The starting design is a helical minibinder of 85 residues, modelled against a bacterial nucleotidyltransferase domain-containing protein.

Target sequence: MSHKKDEIISLLKDFFQVRGDSYQIDMAFLYGSQAGGYPRGDSDVDVAVLFLPNQENEDVIFKRVTEISLSLSGILGKDVNLLVLDRDFKRPMLQYNAIVLGIPVFIRGFDSYIGLYLEALYQMEDFSLFGIEWQLTISERRLKGDFNG

Starting binder sequence: MSKKQRRPYLRLIVLKGLAEKVLEYFPNISESFKKELEEIMEELSKGLEETKKAKSDEELDKQKKVSKELEKKLMDVVKKIKKEQ

Folding the sequences together gives this model.
Amino acid sequence: MSHKKDEIISLLKDFFQVRGDSYQIDMAFLYGSQAGGYPRGDSDVDVAVLFLPNQENEDVIFKRVTEISLSLSGILGKDVNLLVLDRDFKRPMLQYNAIVLGIPVFIRGFDSYIGLYLEALYQMEDFSLFGIEWQLTISERRLKGDFNG
Amino acid sequence: MSKKQRRPYLRLIVLKGLAEKVLEYFPNISESFKKELEEIMEELSKGLEETKKAKSDEELDKQKKVSKELEKKLMDVVKKIKKEQ
């Protein structure tokens, strides 16, 4: 597929602006290789979503994930991998990659986003000293603004 | 960079990233808020360089305090921006 990063971001923002309320989405992110700037032309699109707090069963959530993934795949012309974020940070390194290193494409409440962003850092720091050096290397390249070169 | 430097350095990078995302998310903020965010980002950049050069626990502790102060400044600016949006 020939969509550029800016086009992918714009299409994702449009989708979540229209559909975010119906799917009860709190925030959404583009992450992975498409967010990192060096995707292959056939690279999958990694998208993360956080749903609003709810008590819906797994079948309802699975249906939403499937519908979102298929809709986005159709819009983008690429395979979409959808990560469901959780507020317990069960996968702290993966969620750090989405929330901190990713690009927000939908934010319902900016206070919630900033809280989650800082929590992702704290959870990643607590999770593994083993992983922190690798995450530091990636974080420095992605967040410091040195990608110009 | 040493293991002692990594955590303070990571916190500064992540805070700088957050400040940049605030600027991108609110493109039409007042010039005074934009300047406050840019000053915070400059202080974070100074902290990154000082953390890289730090050779003592005292120097690292100073940078940990600086990052906590800059985090508070950032949150305060964001609250003001949100209030005006």

All structures and binding outcomes here are computed, and none comes from an experiment. Residue numbers above 85 always belong to the target.

The binder's helix 1 lies along the target's F110, I114, Y117, L118 and L121, with its N-terminal end near E125, L136 and E140. Helix 3 meets F110, D111, I114 and Y122, while helix 2 reaches K144. Each mutant is built on and compared with the reference, the best design so far, which is initially this one.

## Mutant 1: F26L

F26, in the loop after helix 1, rests against the target's F110. The change produces essentially unaltered predicted binding. Leucine also reaches F110, so a smaller hydrophobic side chain seems sufficient in this background.

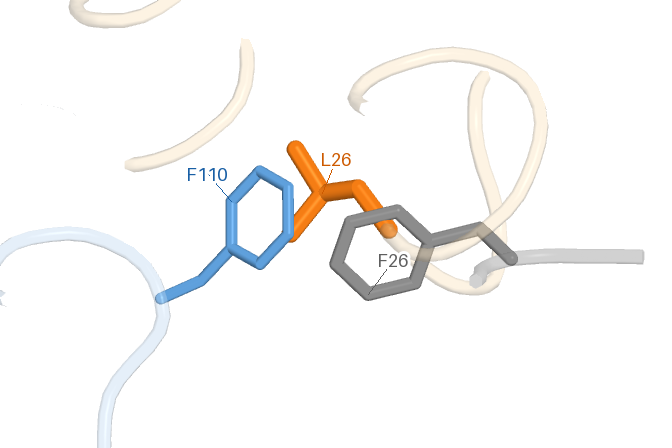
F26L beside the target's F110, with the old side chain gray, the new one orange and target residues blue. Dashes in these pictures mark polar contacts in a single prediction; the text follows the consensus of the predictions, so the two can differ.

## Mutant 2: L18W

L18, on helix 1, sits against the target's I114, Y117 and L118, and its backbone hydrogen-bonds to Y117. From what the model says, tryptophan likely diminishes binding greatly. No reliable placement of the binder emerges, perhaps because the indole is too large for the site.

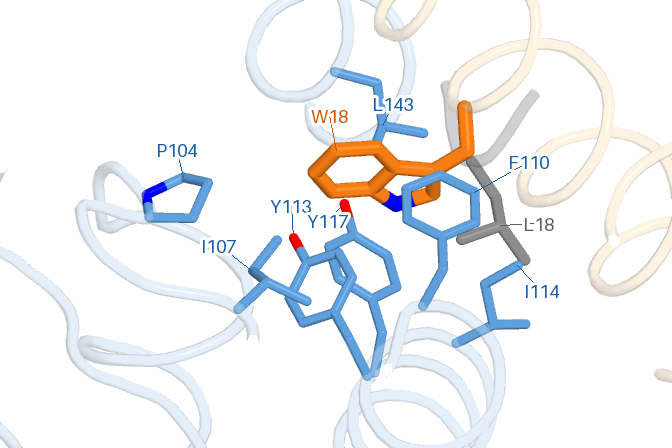
L18W with target residues including F110, Y113, I114 and Y117.

## Mutant 3: Y25W

Y25, late in helix 1, contacts the target's I107 and F110. According to the prediction, tryptophan makes the binder no better or worse at holding the target. It keeps both contacts, suggesting room for either aromatic side chain.

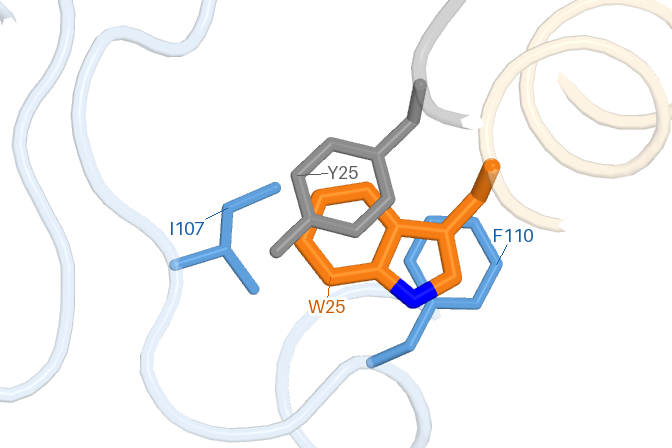
Y25W beside the target's I107 and F110.

## Mutant 4: R7L and L18N

R7 lies against the target's E125 and hydrogen-bonds to its backbone, while L18 contacts I114, Y117 and L118. Relative to the reference, the pair sharply reduces predicted binding. L7 touches E125 and I132 without the hydrogen bond, and N18 retains only I114. A polar amide plausibly suits this hydrophobic patch poorly, although the two effects cannot be separated.

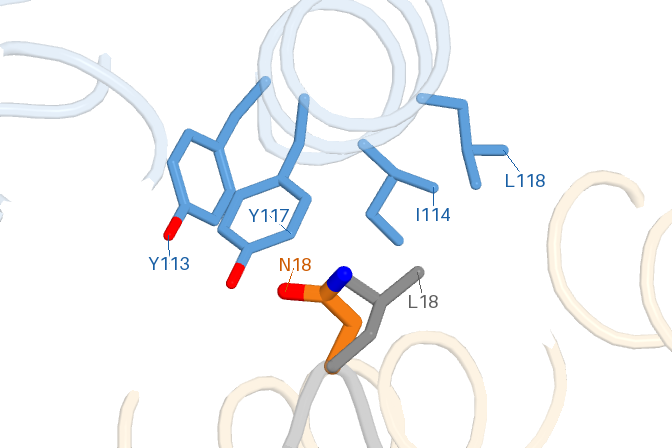
L18N among the target's Y113, I114, Y117 and L118.

## Mutant 5: L18F

Leucine here spans the target's I114, Y117 and L118. When phenylalanine is introduced, predicted binding is weakened. The ring keeps I114 and Y117 but trades L118 for Y113, and helix 3 loses some contact with I114 and D111. Together with the tryptophan result, this suggests a snug site that accommodates aromatic bulk poorly.

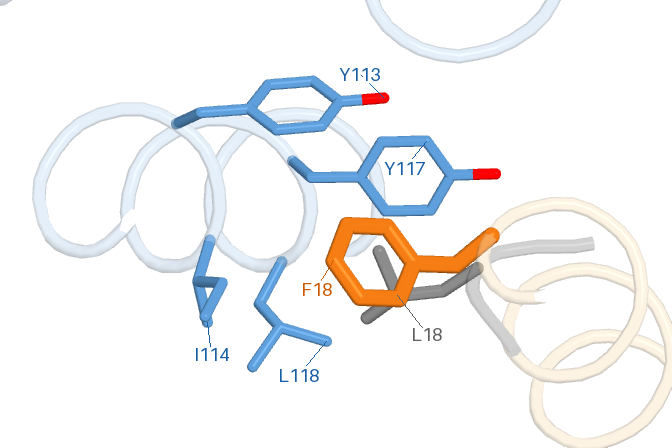
L18F with the target's Y113, I114, Y117 and L118.

## Mutant 6: L10W and V14A

On helix 1, L10 touches the target's L121, I132 and L136, while V14 touches Y96, V100, Y117 and L121. Together the changes leave modelled binding about the same. W10 keeps only L136, and A14 keeps L121 and a backbone hydrogen bond to Y117. New contacts from K21 and Y25 to P104, and from M75 to L118, may offset the losses.

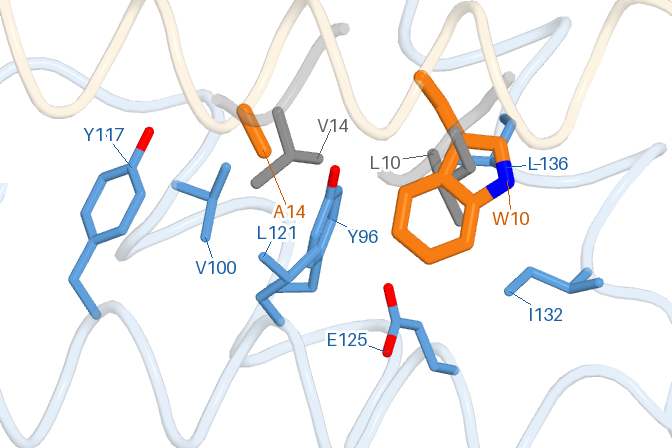
L10W and V14A with target residues including V100, Y117, L121 and L136.

## Mutant 7: E49D

E49, on helix 2, only grazes the target's K144. The model indicates that aspartate likely has no effect on binding. The shorter acid makes no lasting contact, and the original one probably contributed little.

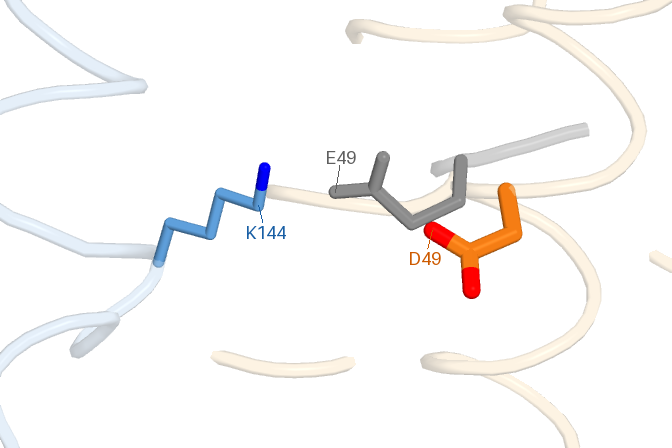
E49D near the target's K144.

## Mutant 8: I13R

I13, on helix 1, lies against the target's S139, E140 and L143. Arginine is predicted to make the binder better at holding the target, and this mutant becomes the reference. R13 retains only L143. Farther along, Y25 trades I107 for P104, and F26 gains I107 and Y113. Arginine may suit the acidic surroundings, but no new salt bridge appears, and the contacts do not clearly explain the gain.

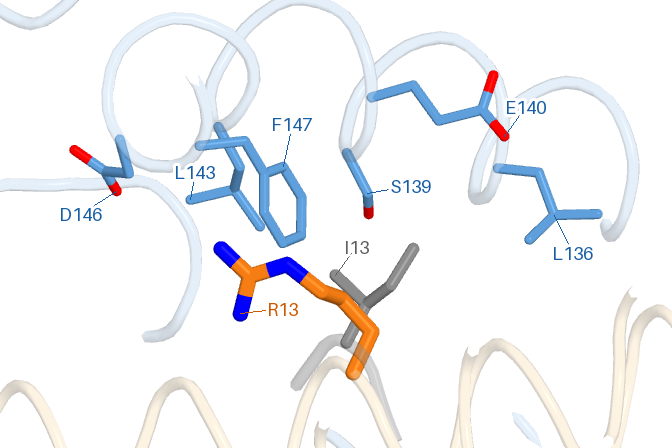
I13R with target residues including S139, E140, L143 and D146.

## Mutant 9: V22A

V22, on helix 1, meets the target's F110. Relative to the reference, alanine reduces computed binding. A22 still touches F110, but the binder shifts, and V14 loses its V100 contact and its backbone hydrogen bond to Y117. A methyl group may be too small to keep the helix seated.

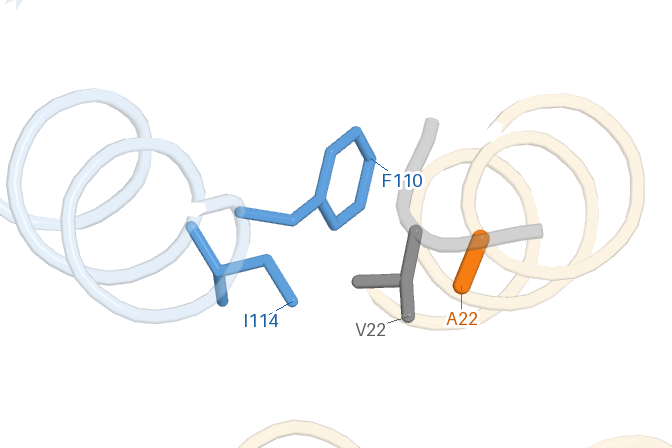
V22A beside the target's F110 and I114.

## Mutant 10: Y9H and E71F

Y9 now only brushes the target's L136 and E140, while E71, on helix 3, hydrogen-bonds to Y122. With both changes introduced, predicted binding is greatly weakened. The binder adopts a different position, where neither new residue holds a contact. Phenylalanine cannot replace the glutamate's hydrogen bond, which is a possible cause, but neither change is tested alone.

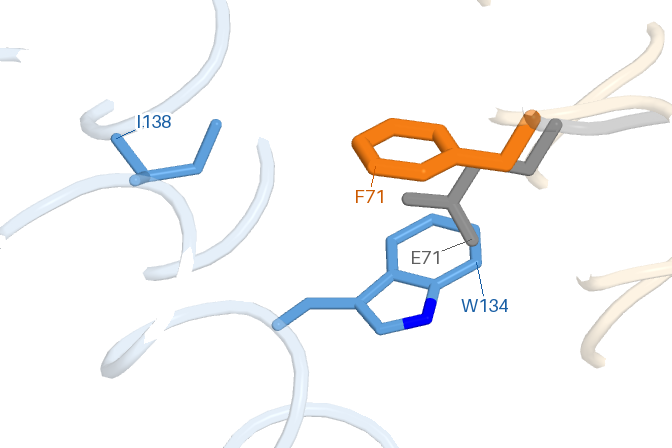
E71F near the target's W134 and I138, with the old binder superimposed on the new pose.

## Mutant 11: V14A and V78I

V14 contacts the target's V100, Y117 and L121, and V78, on helix 3, contacts F110 and I114. The combination produces tighter predicted binding and becomes the reference. A14 keeps L121 and the backbone bond to Y117, while I78 keeps both of valine's partners. Isoleucine may fill that space better, or alanine may let helix 1 settle closer. Neither can take the credit, since V14A's earlier, neutral appearance was also in a pair.

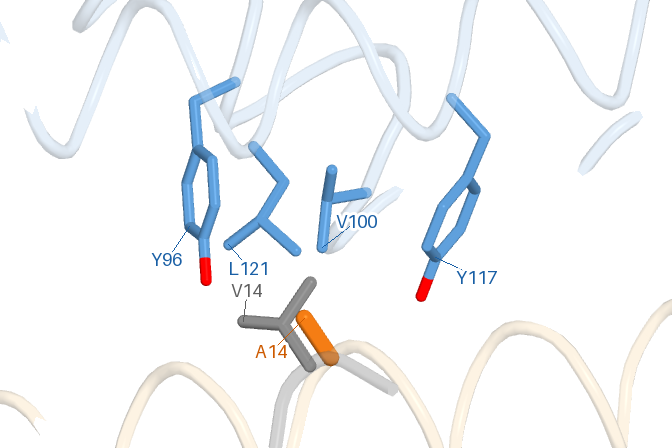
V14A with the target's Y96, V100, Y117 and L121.

## Mutant 12: V22I

Valine here touches only the target's F110. From what the model says, isoleucine likely enhances binding, and it is carried into the reference. I22 reaches both F110 and I114, although K82 loses its salt bridge to D111. With alanine worse and isoleucine better, the site appears to reward fuller hydrophobic packing.

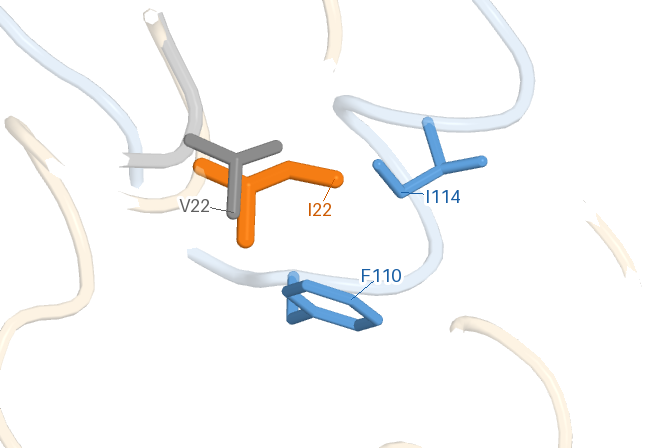
V22I with the target's F110 and I114.

## Mutant 13: M75L and K82R

On helix 3, M75 contacts the target's L118, and K82 contacts F110 and D111. According to the prediction, the pair makes the binder no better or worse at holding the target, so neither change is kept. L75 has only slight contact with L118, while R82 restores the salt bridge to D111. The effects may cancel, or both may be small.

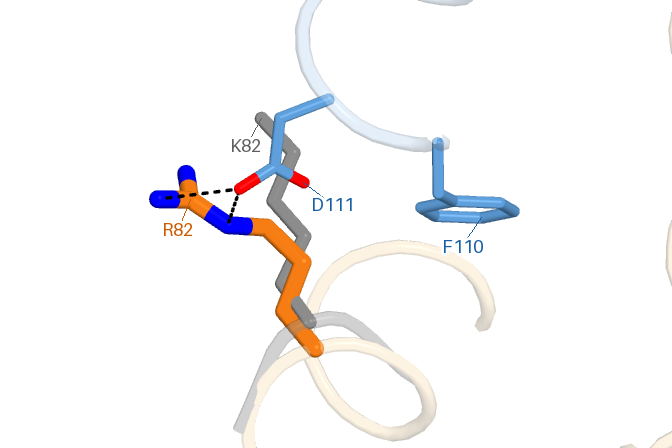
K82R beside the target's F110 and D111.

## Mutant 14: R11Q and I81M

R11, on helix 1, forms a salt bridge with the target's E125, and I81, on helix 3, touches F110. This mutant reduces predicted binding substantially. Q11 makes no persistent contact, whereas M81 still meets F110. Loss of the charge pair is the more evident explanation, though methionine may contribute.

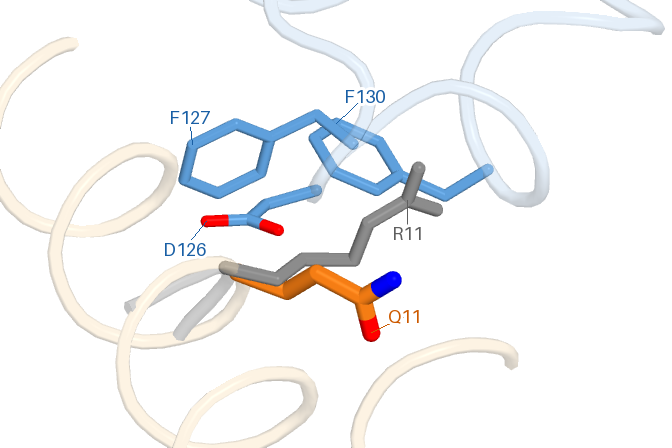
R11Q near the target's D126, F127 and F130, with the old binder superimposed on the new pose.

## Mutant 15: S56T

S56 lies in a binder loop with no stable target contact. When threonine is introduced, modelled binding is left essentially unchanged. It also stays clear of the target, which probably explains the lack of effect.

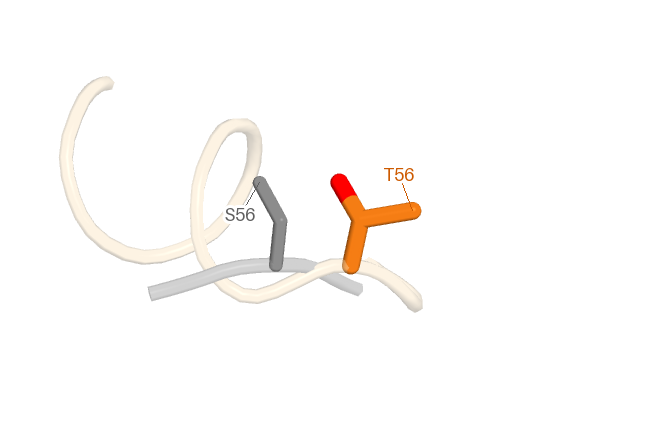
S56T, with no target residue close enough to be drawn.

## Mutant 16: R11S and F26Y

R11 pairs with the target's E125, and F26 now touches I107, G109 and F110. The two changes produce weaker predicted binding. S11 hydrogen-bonds to E125 but cannot form a salt bridge, and Y26 loses G109. The result again suggests that the charge at position 11 matters, but the added hydroxyl at position 26 could share the blame.

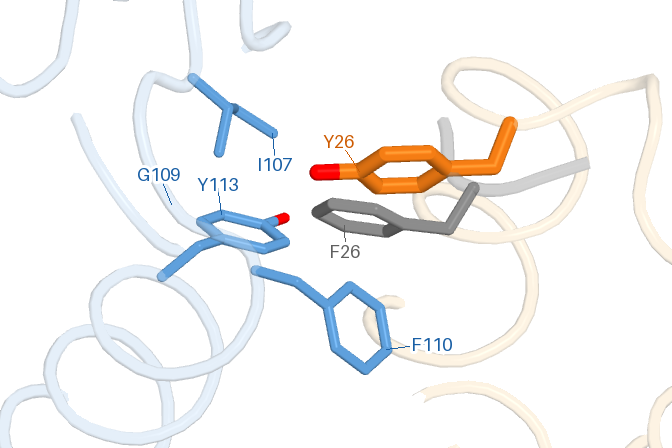
F26Y with the target's I107, G109, F110 and Y113.

## Mutant 17: F26M

The phenylalanine covers the target's I107, G109 and F110. The model indicates that methionine likely diminishes binding. M26 keeps only F110, the binder shifts, and I81 loses its F110 contact. Leucine was tolerated when F26 touched F110 alone, so the ring may matter more now that it covers a broader surface.

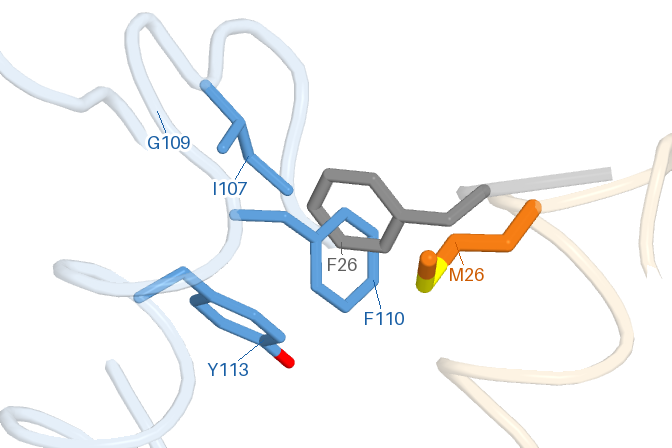
F26M among the target's I107, G109, F110 and Y113.

## Mutant 18: R7V

R7 now lies against the target's E125 and L129. Valine is predicted to leave the binder's hold on the target about the same, and is not retained. V7 keeps only L129, so this arginine's charge appears dispensable. That points tentatively to L18N as the larger problem in mutant 4.

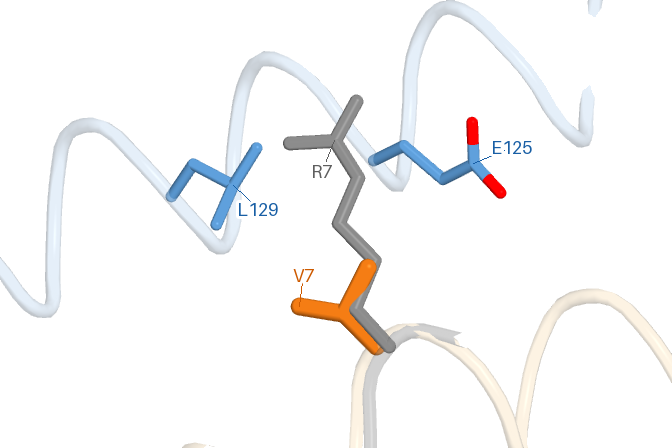
R7V near the target's E125 and L129.

## Mutant 19: I78L

I78 contacts the target's F110 and I114. Relative to the reference, leucine does essentially nothing to computed binding, and isoleucine stays. L78 keeps only I114, and L18 trades I114 and L118 for Y113. The K82 salt bridge to D111 returns and K21 hydrogen-bonds to the V100 backbone, possibly compensating.

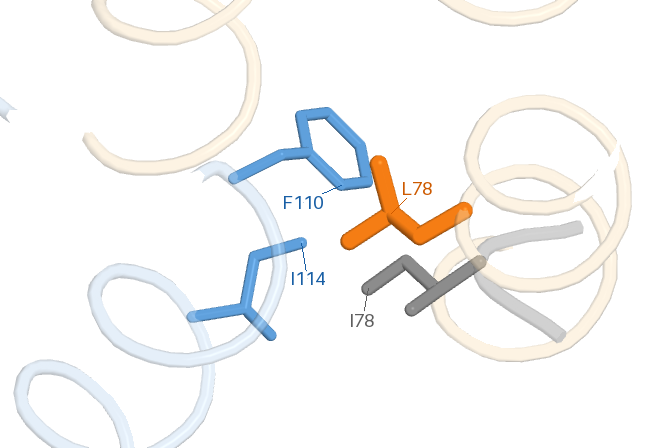
I78L beside the target's F110 and I114.

## The resulting design

The best design is mutant 12, carrying I13R, V14A, V22I and V78I. It is predicted to bind far better than the starting design, and its interface is modelled with confidence.

Final binder sequence: MSKKQRRPYLRLRALKGLAEKILEYFPNISESFKKELEEIMEELSKGLEETKKAKSDEELDKQKKVSKELEKKLMDVIKKIKKEQ

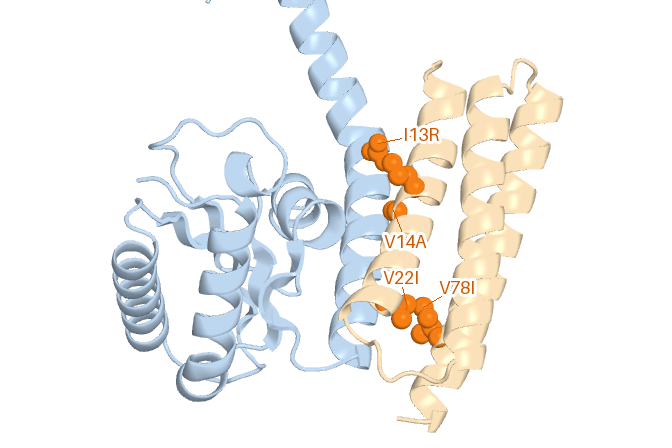
The final complex, with the target pale blue, the binder pale orange and the side chains that differ from the start as orange spheres.

The predictions favor closely fitted hydrophobic coverage of the target's F110, I114, Y117 and L118. On the binder, that means leucine at 18, isoleucine at 22, phenylalanine at 26 and isoleucine or leucine at 78. An aromatic residue at 25 lies near I107, and alanine suffices at 14, whose backbone bonds to Y117. Arginine is favored at 13, although it holds no clear contact in the final model.

At the edges, the predictions favor keeping R11 paired with the target's E125 and E71 bonded to Y122, though that evidence comes only from double changes. Positions 7, 49 and 56 tolerate the single changes tried. The choices to avoid are aromatic and probably polar residues at 18, alanine at 22, and methionine at 26 once that position reaches I107 and G109.